User: How does this nanobody sit on its target, the FAD assembly factor SdhE?

Target: MDRDTRLKRLRFRAWHRGTKEADLLVGGYFDQLAAGWSDAEIDWFETLLEEQDVDIMAWALGSQPVPPQWQGPMMDRLRQLDYIPVEK

Starting nanobody: QGQLVESGGGLVQPGGSLRLSCADAGDTSNVLLAAWYRQAPGKERELVARIVKDGDTNYADFVKGRFTISRDNAKSTLYLQMNSLKPEDTAMYYCARLKYVKDPDMLYMYWGQGTRVTVSA

Here is the predicted structure of the unmutated complex.
Amino acid sequence: MDRDTRLKRLRFRAWHRGTKEADLLVGGYFDQLAAGWSDAEIDWFETLLEEQDVDIMAWALGSQPVPPQWQGPMMDRLRQLDYIPVEK
Amino acid sequence: QGQLVESGGGLVQPGGSLRLSCADAGDTSNVLLAAWYRQAPGKERELVARIVKDGDTNYADFVKGRFTISRDNAKSTLYLQMNSLKPEDTAMYYCARLKYVKDPDMLYMYWGQGTRVTVSA
């Protein structure tokens, strides 16, 4: 599967999580960052999407500790929330 | 200007303490988390501490127990107690709130203007 087709499928999965908050956080993360991802980063994200949304959100917002398997630069960026639009 | 007003920054010697405050005049019922970030000259902005809506707290590794985030919901105020300050803590400190706005269903980060902390002998 070529990179563009793979990313289109991942975008659909990222934006169709089942709650607005999860859609906006996970989909927004993808939309802001995925164009620059390596194949390894795409693999990481694809595997993350198999986790329960309640867990992904808890890791991203900080209500649960990040499991060792998910720790790293990609999770640090998810937790940084710098991809969220600014309001003043 | 934004809804968030920081205060409490200043010049302090190594080993000293400061307490930062961040008042939010707006509605806080839609806040998913509140946080402190910092930005030193020439560096990217980095998370210092956060408190999630349910009360759970997280700290960056460099904090190492020296800082404590807290909130006073009655005053709509977020605090950062900073102890055992080091020169490396010199930065602009920003408070932030992650809010979910239902109509039109958006997540937004709200940022204060920042308060400067300088740690030097």

Reply: Its CDR3 loop lies against the target's helix from Lys20 to Leu25 and pairs backbone to backbone with the target's loop at Pro85 and Glu87. CDR2 meets target residues Ala60 to Ser63 and Arg79, while CDR1 and the framework add contacts nearby. Numbering is sequential along each chain, with no antibody scheme.

All structures and binding effects here are computed and would need confirming by experiment. Each step modifies the baseline, meaning the best design so far.

User: What does changing the nanobody's Leu107 to Tyr do?

Reply: Leu107, in CDR3, nestles against the target's Leu24, Leu25 and Ile84. Predicted binding is reduced. Tyrosine gains hydrogen bonds to the target's backbone at Glu21 and Glu87 but leaves Leu25, and some CDR2 contacts disappear. The ring may fit this hydrophobic patch less comfortably.

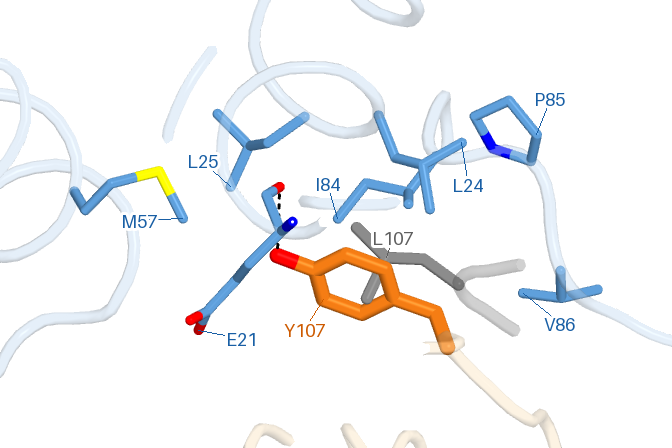
Leu107 to Tyr, with the old side chain gray, the new one orange, and target residues including Glu21, Leu24, Leu25 and Ile84 blue. Each close-up shows one of several predicted models, with close polar atoms joined by dashes; the text follows the consensus of the predictions, so the two can differ.

User: What about Leu33 to Ile with Met109 to Val?

Reply: Leu33, in CDR1, touches the target's Leu61 and Leu81. Met109, in CDR3, touches target Ile84 and makes the backbone pairing. The combination is computed to be strongly unfavorable, and no reliable pose emerges. Branching next to the backbone might disturb the fit, though neither substitution can be singled out.

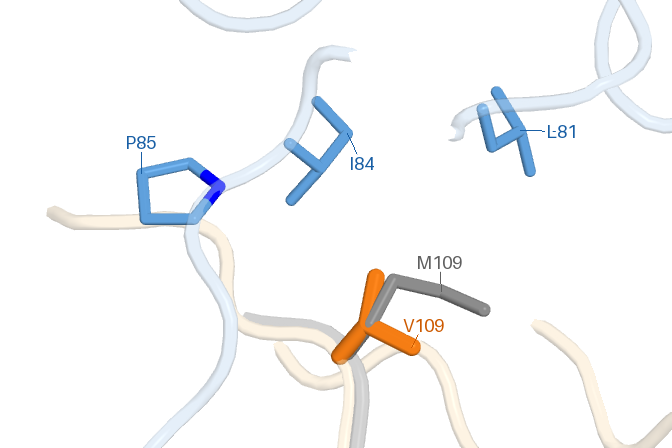
Met109 to Val beside the target's Leu81, Ile84 and Pro85.

User: And Asn58 to Glu?

Reply: Asn58, in CDR2, rests on the target's Gly62 and hydrogen bonds to its backbone. Predicted binding is improved, so Glu58 enters the baseline. It forms a salt bridge with target Arg79, which apparently outweighs losing both the Gly62 contact and a hydrogen bond from nanobody Tyr37 to target Gln80.

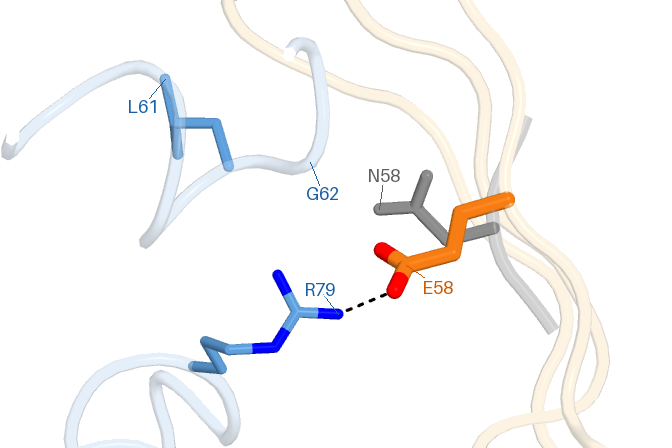
Asn58 to Glu with the target's Leu61, Gly62 and Arg79.

User: How do Val52 to Thr and Tyr108 to Leu fare together?

Reply: Val52, in CDR2, contacts the target's Leu61, Gly62 and Ser63, while Tyr108, in CDR3, lies against its Pro85 and Glu87. This step is computed to be favorable, and both substitutions carry forward. Thr52 keeps Gly62 and Ser63, and Leu108 keeps both partners. The contacts do not explain the gain or show which change supplies it.

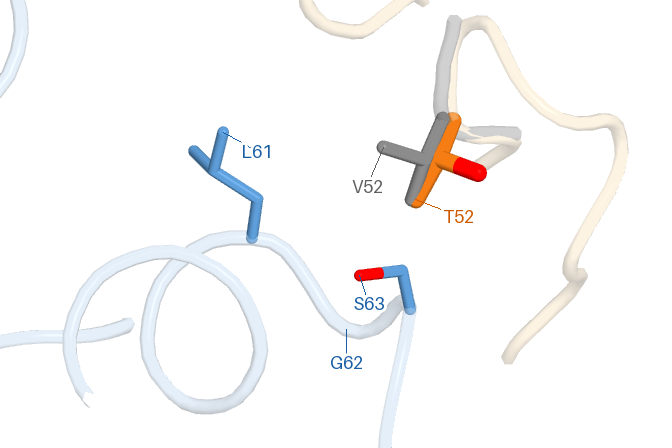
Val52 to Thr near the target's Leu61, Gly62 and Ser63.

User: What happens with Thr52 to Arg plus Met106 to Gln?

Reply: Thr52 sits against the target's Gly62 and Ser63, and Met106, in CDR3, only grazes its Leu24. Predicted binding is sharply reduced, with no dependable placement of the nanobody. Arginine may be too long for a spot so near the target's backbone, but its effect is not isolated.

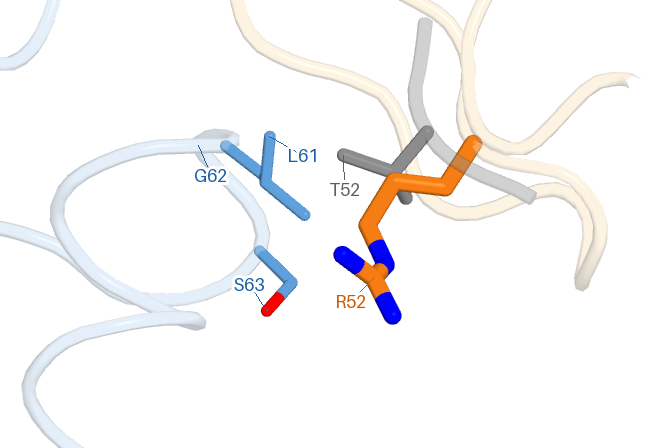
Thr52 to Arg beside the target's Leu61, Gly62 and Ser63.

User: What about Tyr100 to Phe?

Reply: Tyr100, in CDR3, lies across the target's Lys20, Glu21 and Leu24. Predicted binding is essentially unchanged, and the baseline keeps tyrosine. Phenylalanine covers the same residues, suggesting that the hydroxyl adds little.

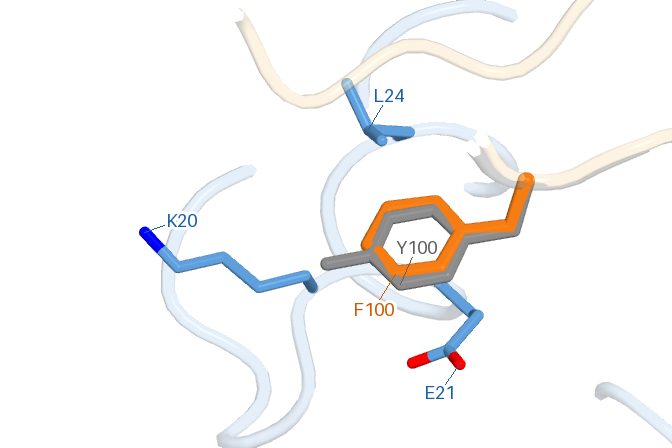
Tyr100 to Phe with the target's Lys20, Glu21 and Leu24.

User: And Glu58 to Asp?

Reply: Glu58 pairs with the target's Arg79. Shortening it is computed to be about neutral, so glutamate stays. Aspartate preserves the salt bridge and touches target Gly62, while neighboring contacts rearrange. Either acid seems able to supply the charge.

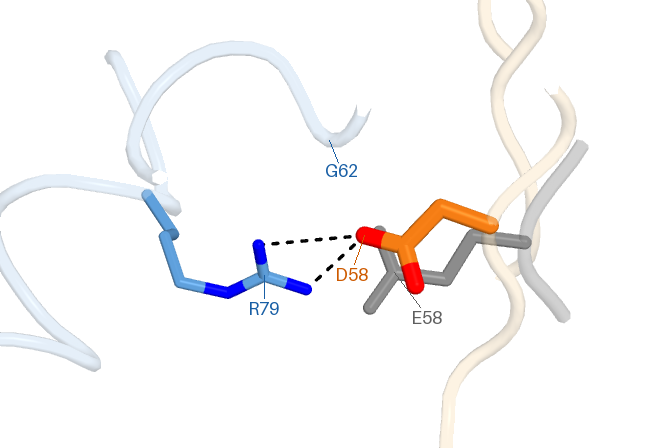
Glu58 to Asp near the target's Gly62 and Arg79.

User: What does Met106 to Lys do?

Reply: Met106 makes only glancing contact with the target's Leu24. Predicted binding stays about the same, and methionine remains. Lysine also just brushes that leucine, so this side chain probably contributes little to the interface.

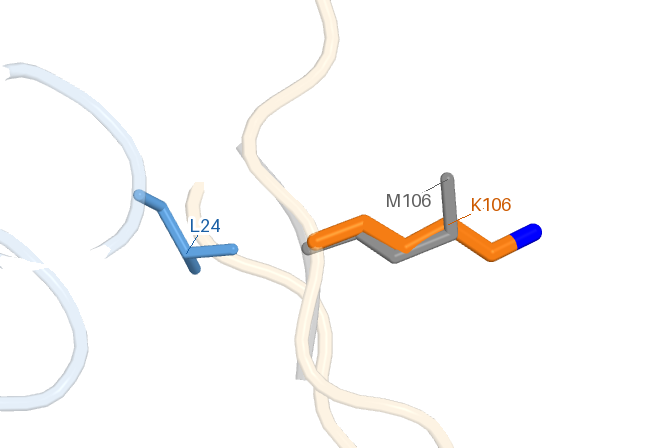
Met106 to Lys beside the target's Leu24.

User: How about Leu107 to Tyr together with Met109 to Phe?

Reply: Leu107 occupies the target's patch of Leu24, Leu25 and Ile84. Met109 now touches target Leu81, alongside its backbone pairing. The two substitutions are computed to be highly unfavorable, and the complex has no convincing arrangement. Tyrosine already reduces predicted binding in the starting design, and another ring may add crowding.

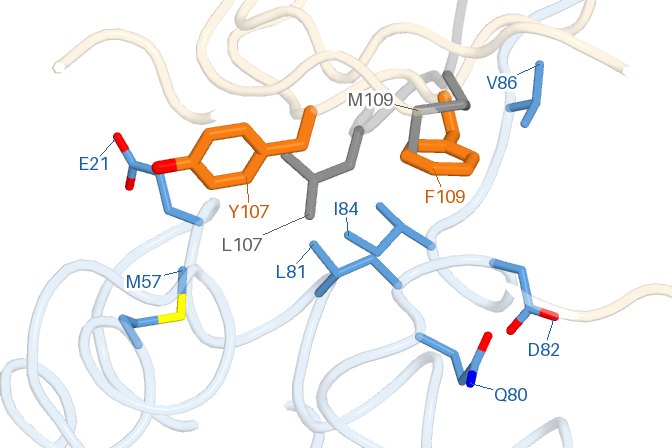
Leu107 to Tyr and Met109 to Phe among target residues including Glu21, Leu81, Ile84 and Val86.

User: What about Tyr100 to Lys?

Reply: The tyrosine ring covers the target's Lys20, Glu21 and Leu24. Predicted binding is greatly reduced. Lysine forms a salt bridge with Glu21 but leaves the other two, and contacts elsewhere shift away from target Ser63 toward Gln80 and Leu81. A charge pair apparently cannot replace the ring's broad packing surface.

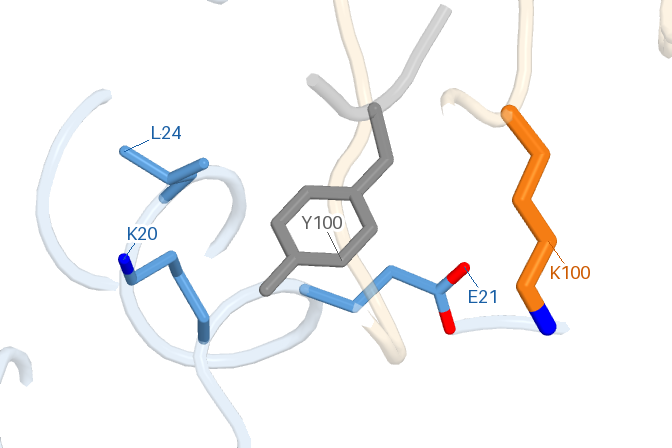
Tyr100 to Lys with the target's Lys20, Glu21 and Leu24.

User: And Thr52 to Tyr with Leu108 to Lys?

Reply: Thr52 meets the target's Gly62 and Ser63, and Leu108 its Pro85 and Glu87. This pair is computed to be very unfavorable, leaving the binding geometry uncertain. As with arginine, bulk at position 52 is a plausible cause, though both cases include a second substitution.

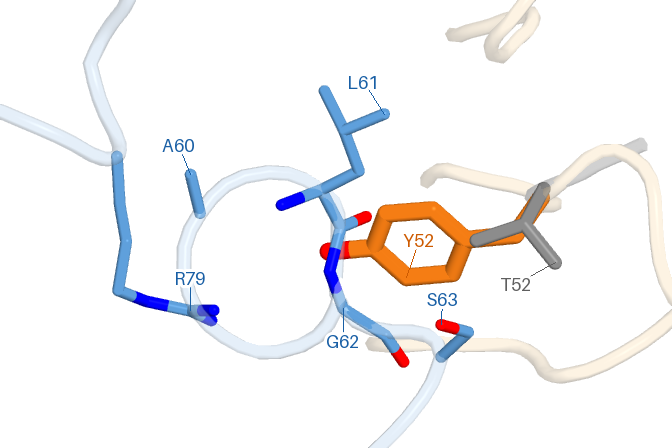
Thr52 to Tyr, overlaid on the earlier design's pose, with the target's Ala60 to Ser63 and Arg79.

User: What happens with Arg50 to Tyr?

Reply: Arg50, in CDR2, hydrogen bonds to the target's backbone at Ala60 and Arg79 and touches Leu61, while lying near Arg79's like charge. Replacing it leaves predicted binding much reduced. No trustworthy pose results, perhaps because tyrosine cannot reproduce the way arginine donates hydrogen bonds to separate stretches of backbone.

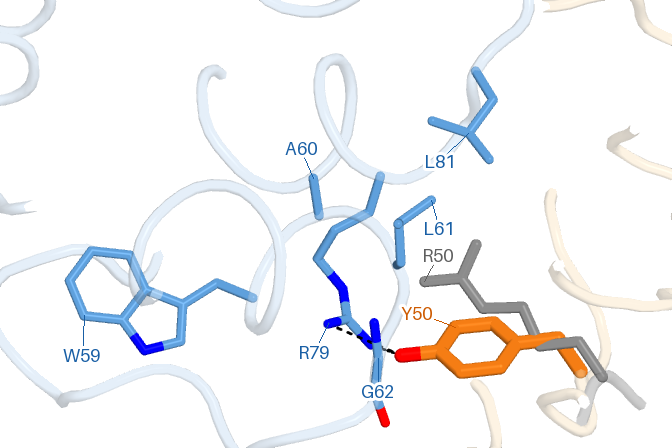
Arg50 to Tyr among target residues including Ala60, Leu61 and Arg79.

User: How do Asp56 to Thr and Tyr100 to Gln fare?

Reply: Asp56, in CDR2, touches the target's Ser63, and Tyr100 spans its Lys20, Glu21 and Leu24. The step is computed to be strongly unfavorable. Thr56 finds no lasting partner, Gln100 keeps only a hydrogen bond to Glu21, and the nanobody's Leu107 loses target Leu24. Losing the ring would fit the lysine result, but Thr56 may share responsibility.

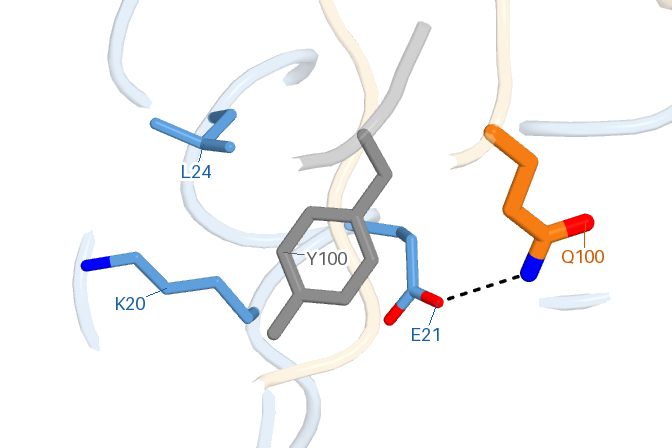
Tyr100 to Gln beside the target's Lys20, Glu21 and Leu24.

User: What about Arg50 to Glu?

Reply: Arg50 holds the target's backbone at Ala60 and Arg79, close to the latter's positive side chain. Predicted binding is greatly reduced by the charge reversal. Glu50 does form a salt bridge with Arg79, but the backbone hydrogen bonds and the packing on target Leu61 vanish. Those seem to matter more than matching the charges.

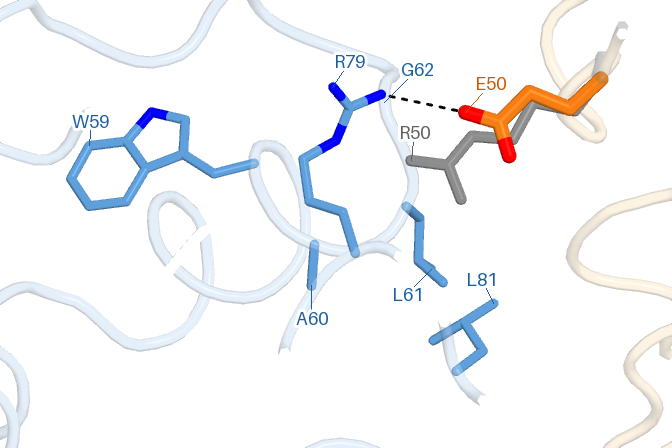
Arg50 to Glu with target residues including Ala60, Leu61 and Arg79.

User: And Arg50 to His combined with Tyr110 to Arg?

Reply: Arg50 makes those same backbone bonds, and Tyr110, in CDR3, leans on the target's Glu87. Together the changes are computed to be highly unfavorable. His50 bonds to the backbone of target Leu61 instead, while Arg110 forms a salt bridge with Glu87. Histidine is probably too short for arginine's role, although Arg110's own effect is unknown.

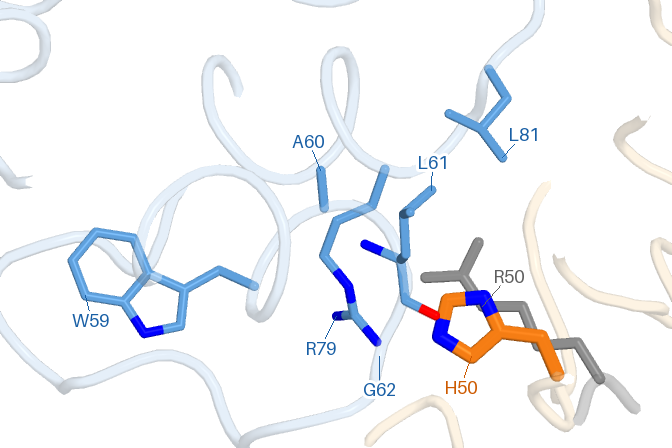
Arg50 to His near target residues including Ala60, Leu61 and Arg79.

User: What do Asp105 to Glu and Leu107 to Phe do?

Reply: Asp105, in CDR3, touches the target's Lys20, and Leu107 sits among its Leu24, Leu25 and Ile84. Predicted binding is sharply reduced. Glu105 ends up near the like charge of target Glu21, and Phe107 leaves its patch for the target's Glu21, Met57 and Leu61. Repulsion, displaced packing or both could be responsible.

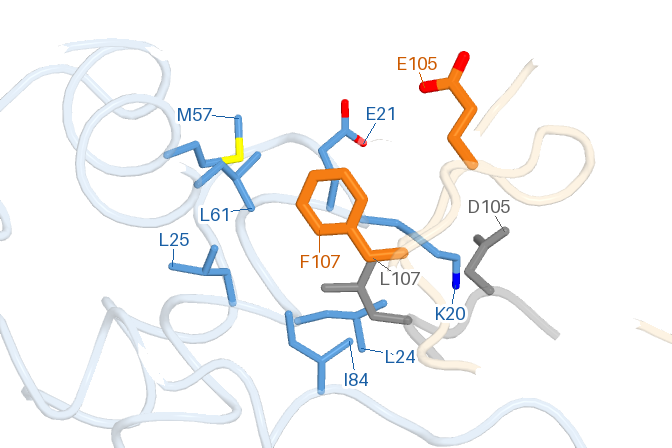
Asp105 to Glu and Leu107 to Phe with target residues including Lys20, Glu21, Leu24, Met57 and Leu61.

User: How about Pro104 to Arg?

Reply: Pro104, in CDR3, has no consistent contact with the target. The substitution is computed to be favorable and joins the baseline. Arg104 forms a salt bridge with target Glu87, while the nanobody's Leu32 and Met109 gain contacts with the target's Glu21 and Val86, respectively. The likely benefit is a charge pair added without sacrificing a contact, though removing proline may also let the loop adjust.

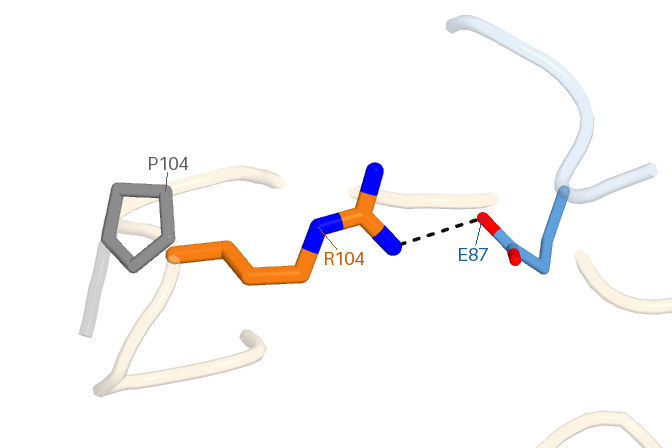
Pro104 to Arg beside the target's Glu87.

User: And Asp105 to Trp?

Reply: In this baseline, Asp105 both rests against the target's Lys20 and forms a salt bridge with it. Predicted binding is greatly reduced. Tryptophan still touches the lysine but cannot pair with it as an acid does, and its bulk may also strain the loop.

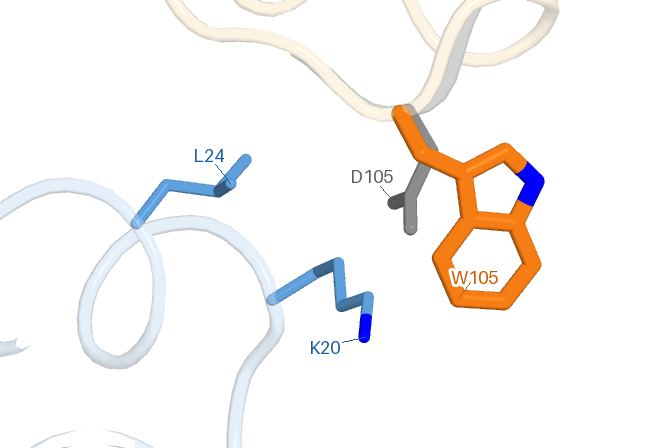
Asp105 to Trp near the target's Lys20 and Leu24.

User: Which design comes out best overall?

Reply: It combines Val52 to Thr, Asn58 to Glu, Pro104 to Arg and Tyr108 to Leu. Its predicted binding is greatly improved over the start, and its interface is modelled with confidence.

Final nanobody: QGQLVESGGGLVQPGGSLRLSCADAGDTSNVLLAAWYRQAPGKERELVARITKDGDTEYADFVKGRFTISRDNAKSTLYLQMNSLKPEDTAMYYCARLKYVKDRDMLLMYWGQGTRVTVSA

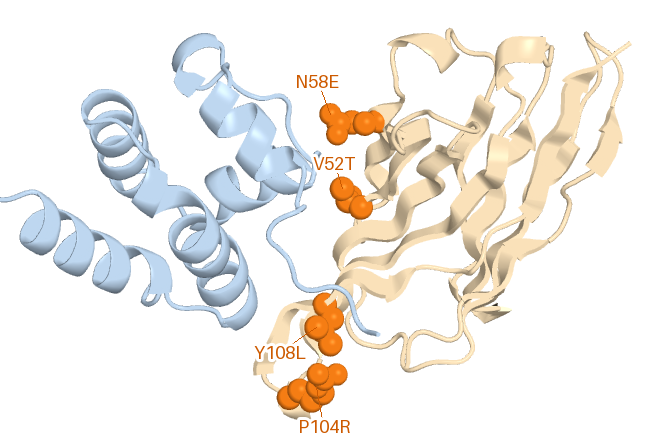
The whole final complex, with the target pale blue, the nanobody pale orange, and side chains that differ from the start as orange spheres.

User: So what does this target want from a binder?

Reply: In CDR2, the predictions favor Arg50 for hydrogen bonding to the target's backbone, and an acid at 58, either Glu or Asp, facing target Arg79. A small residue seems to suit position 52, although that evidence comes only from paired substitutions.

In CDR3, they favor an aromatic ring at 100 against the target's helix and leucine at 107 in its patch of Leu24, Leu25 and Ile84. Arg104 and Asp105 complement the target's Glu87 and Lys20, respectively. Met109, flanked by Leu108 and Tyr110, maintains the backbone pairing, while position 106 tolerates lysine.

The predictions argue against rings at 107 and tryptophan at 105, and more tentatively against bulk at 52 or replacing Met109. New salt bridges are favored at 58 and 104, but not where they cost Arg50's backbone hydrogen bonds or the ring at 100.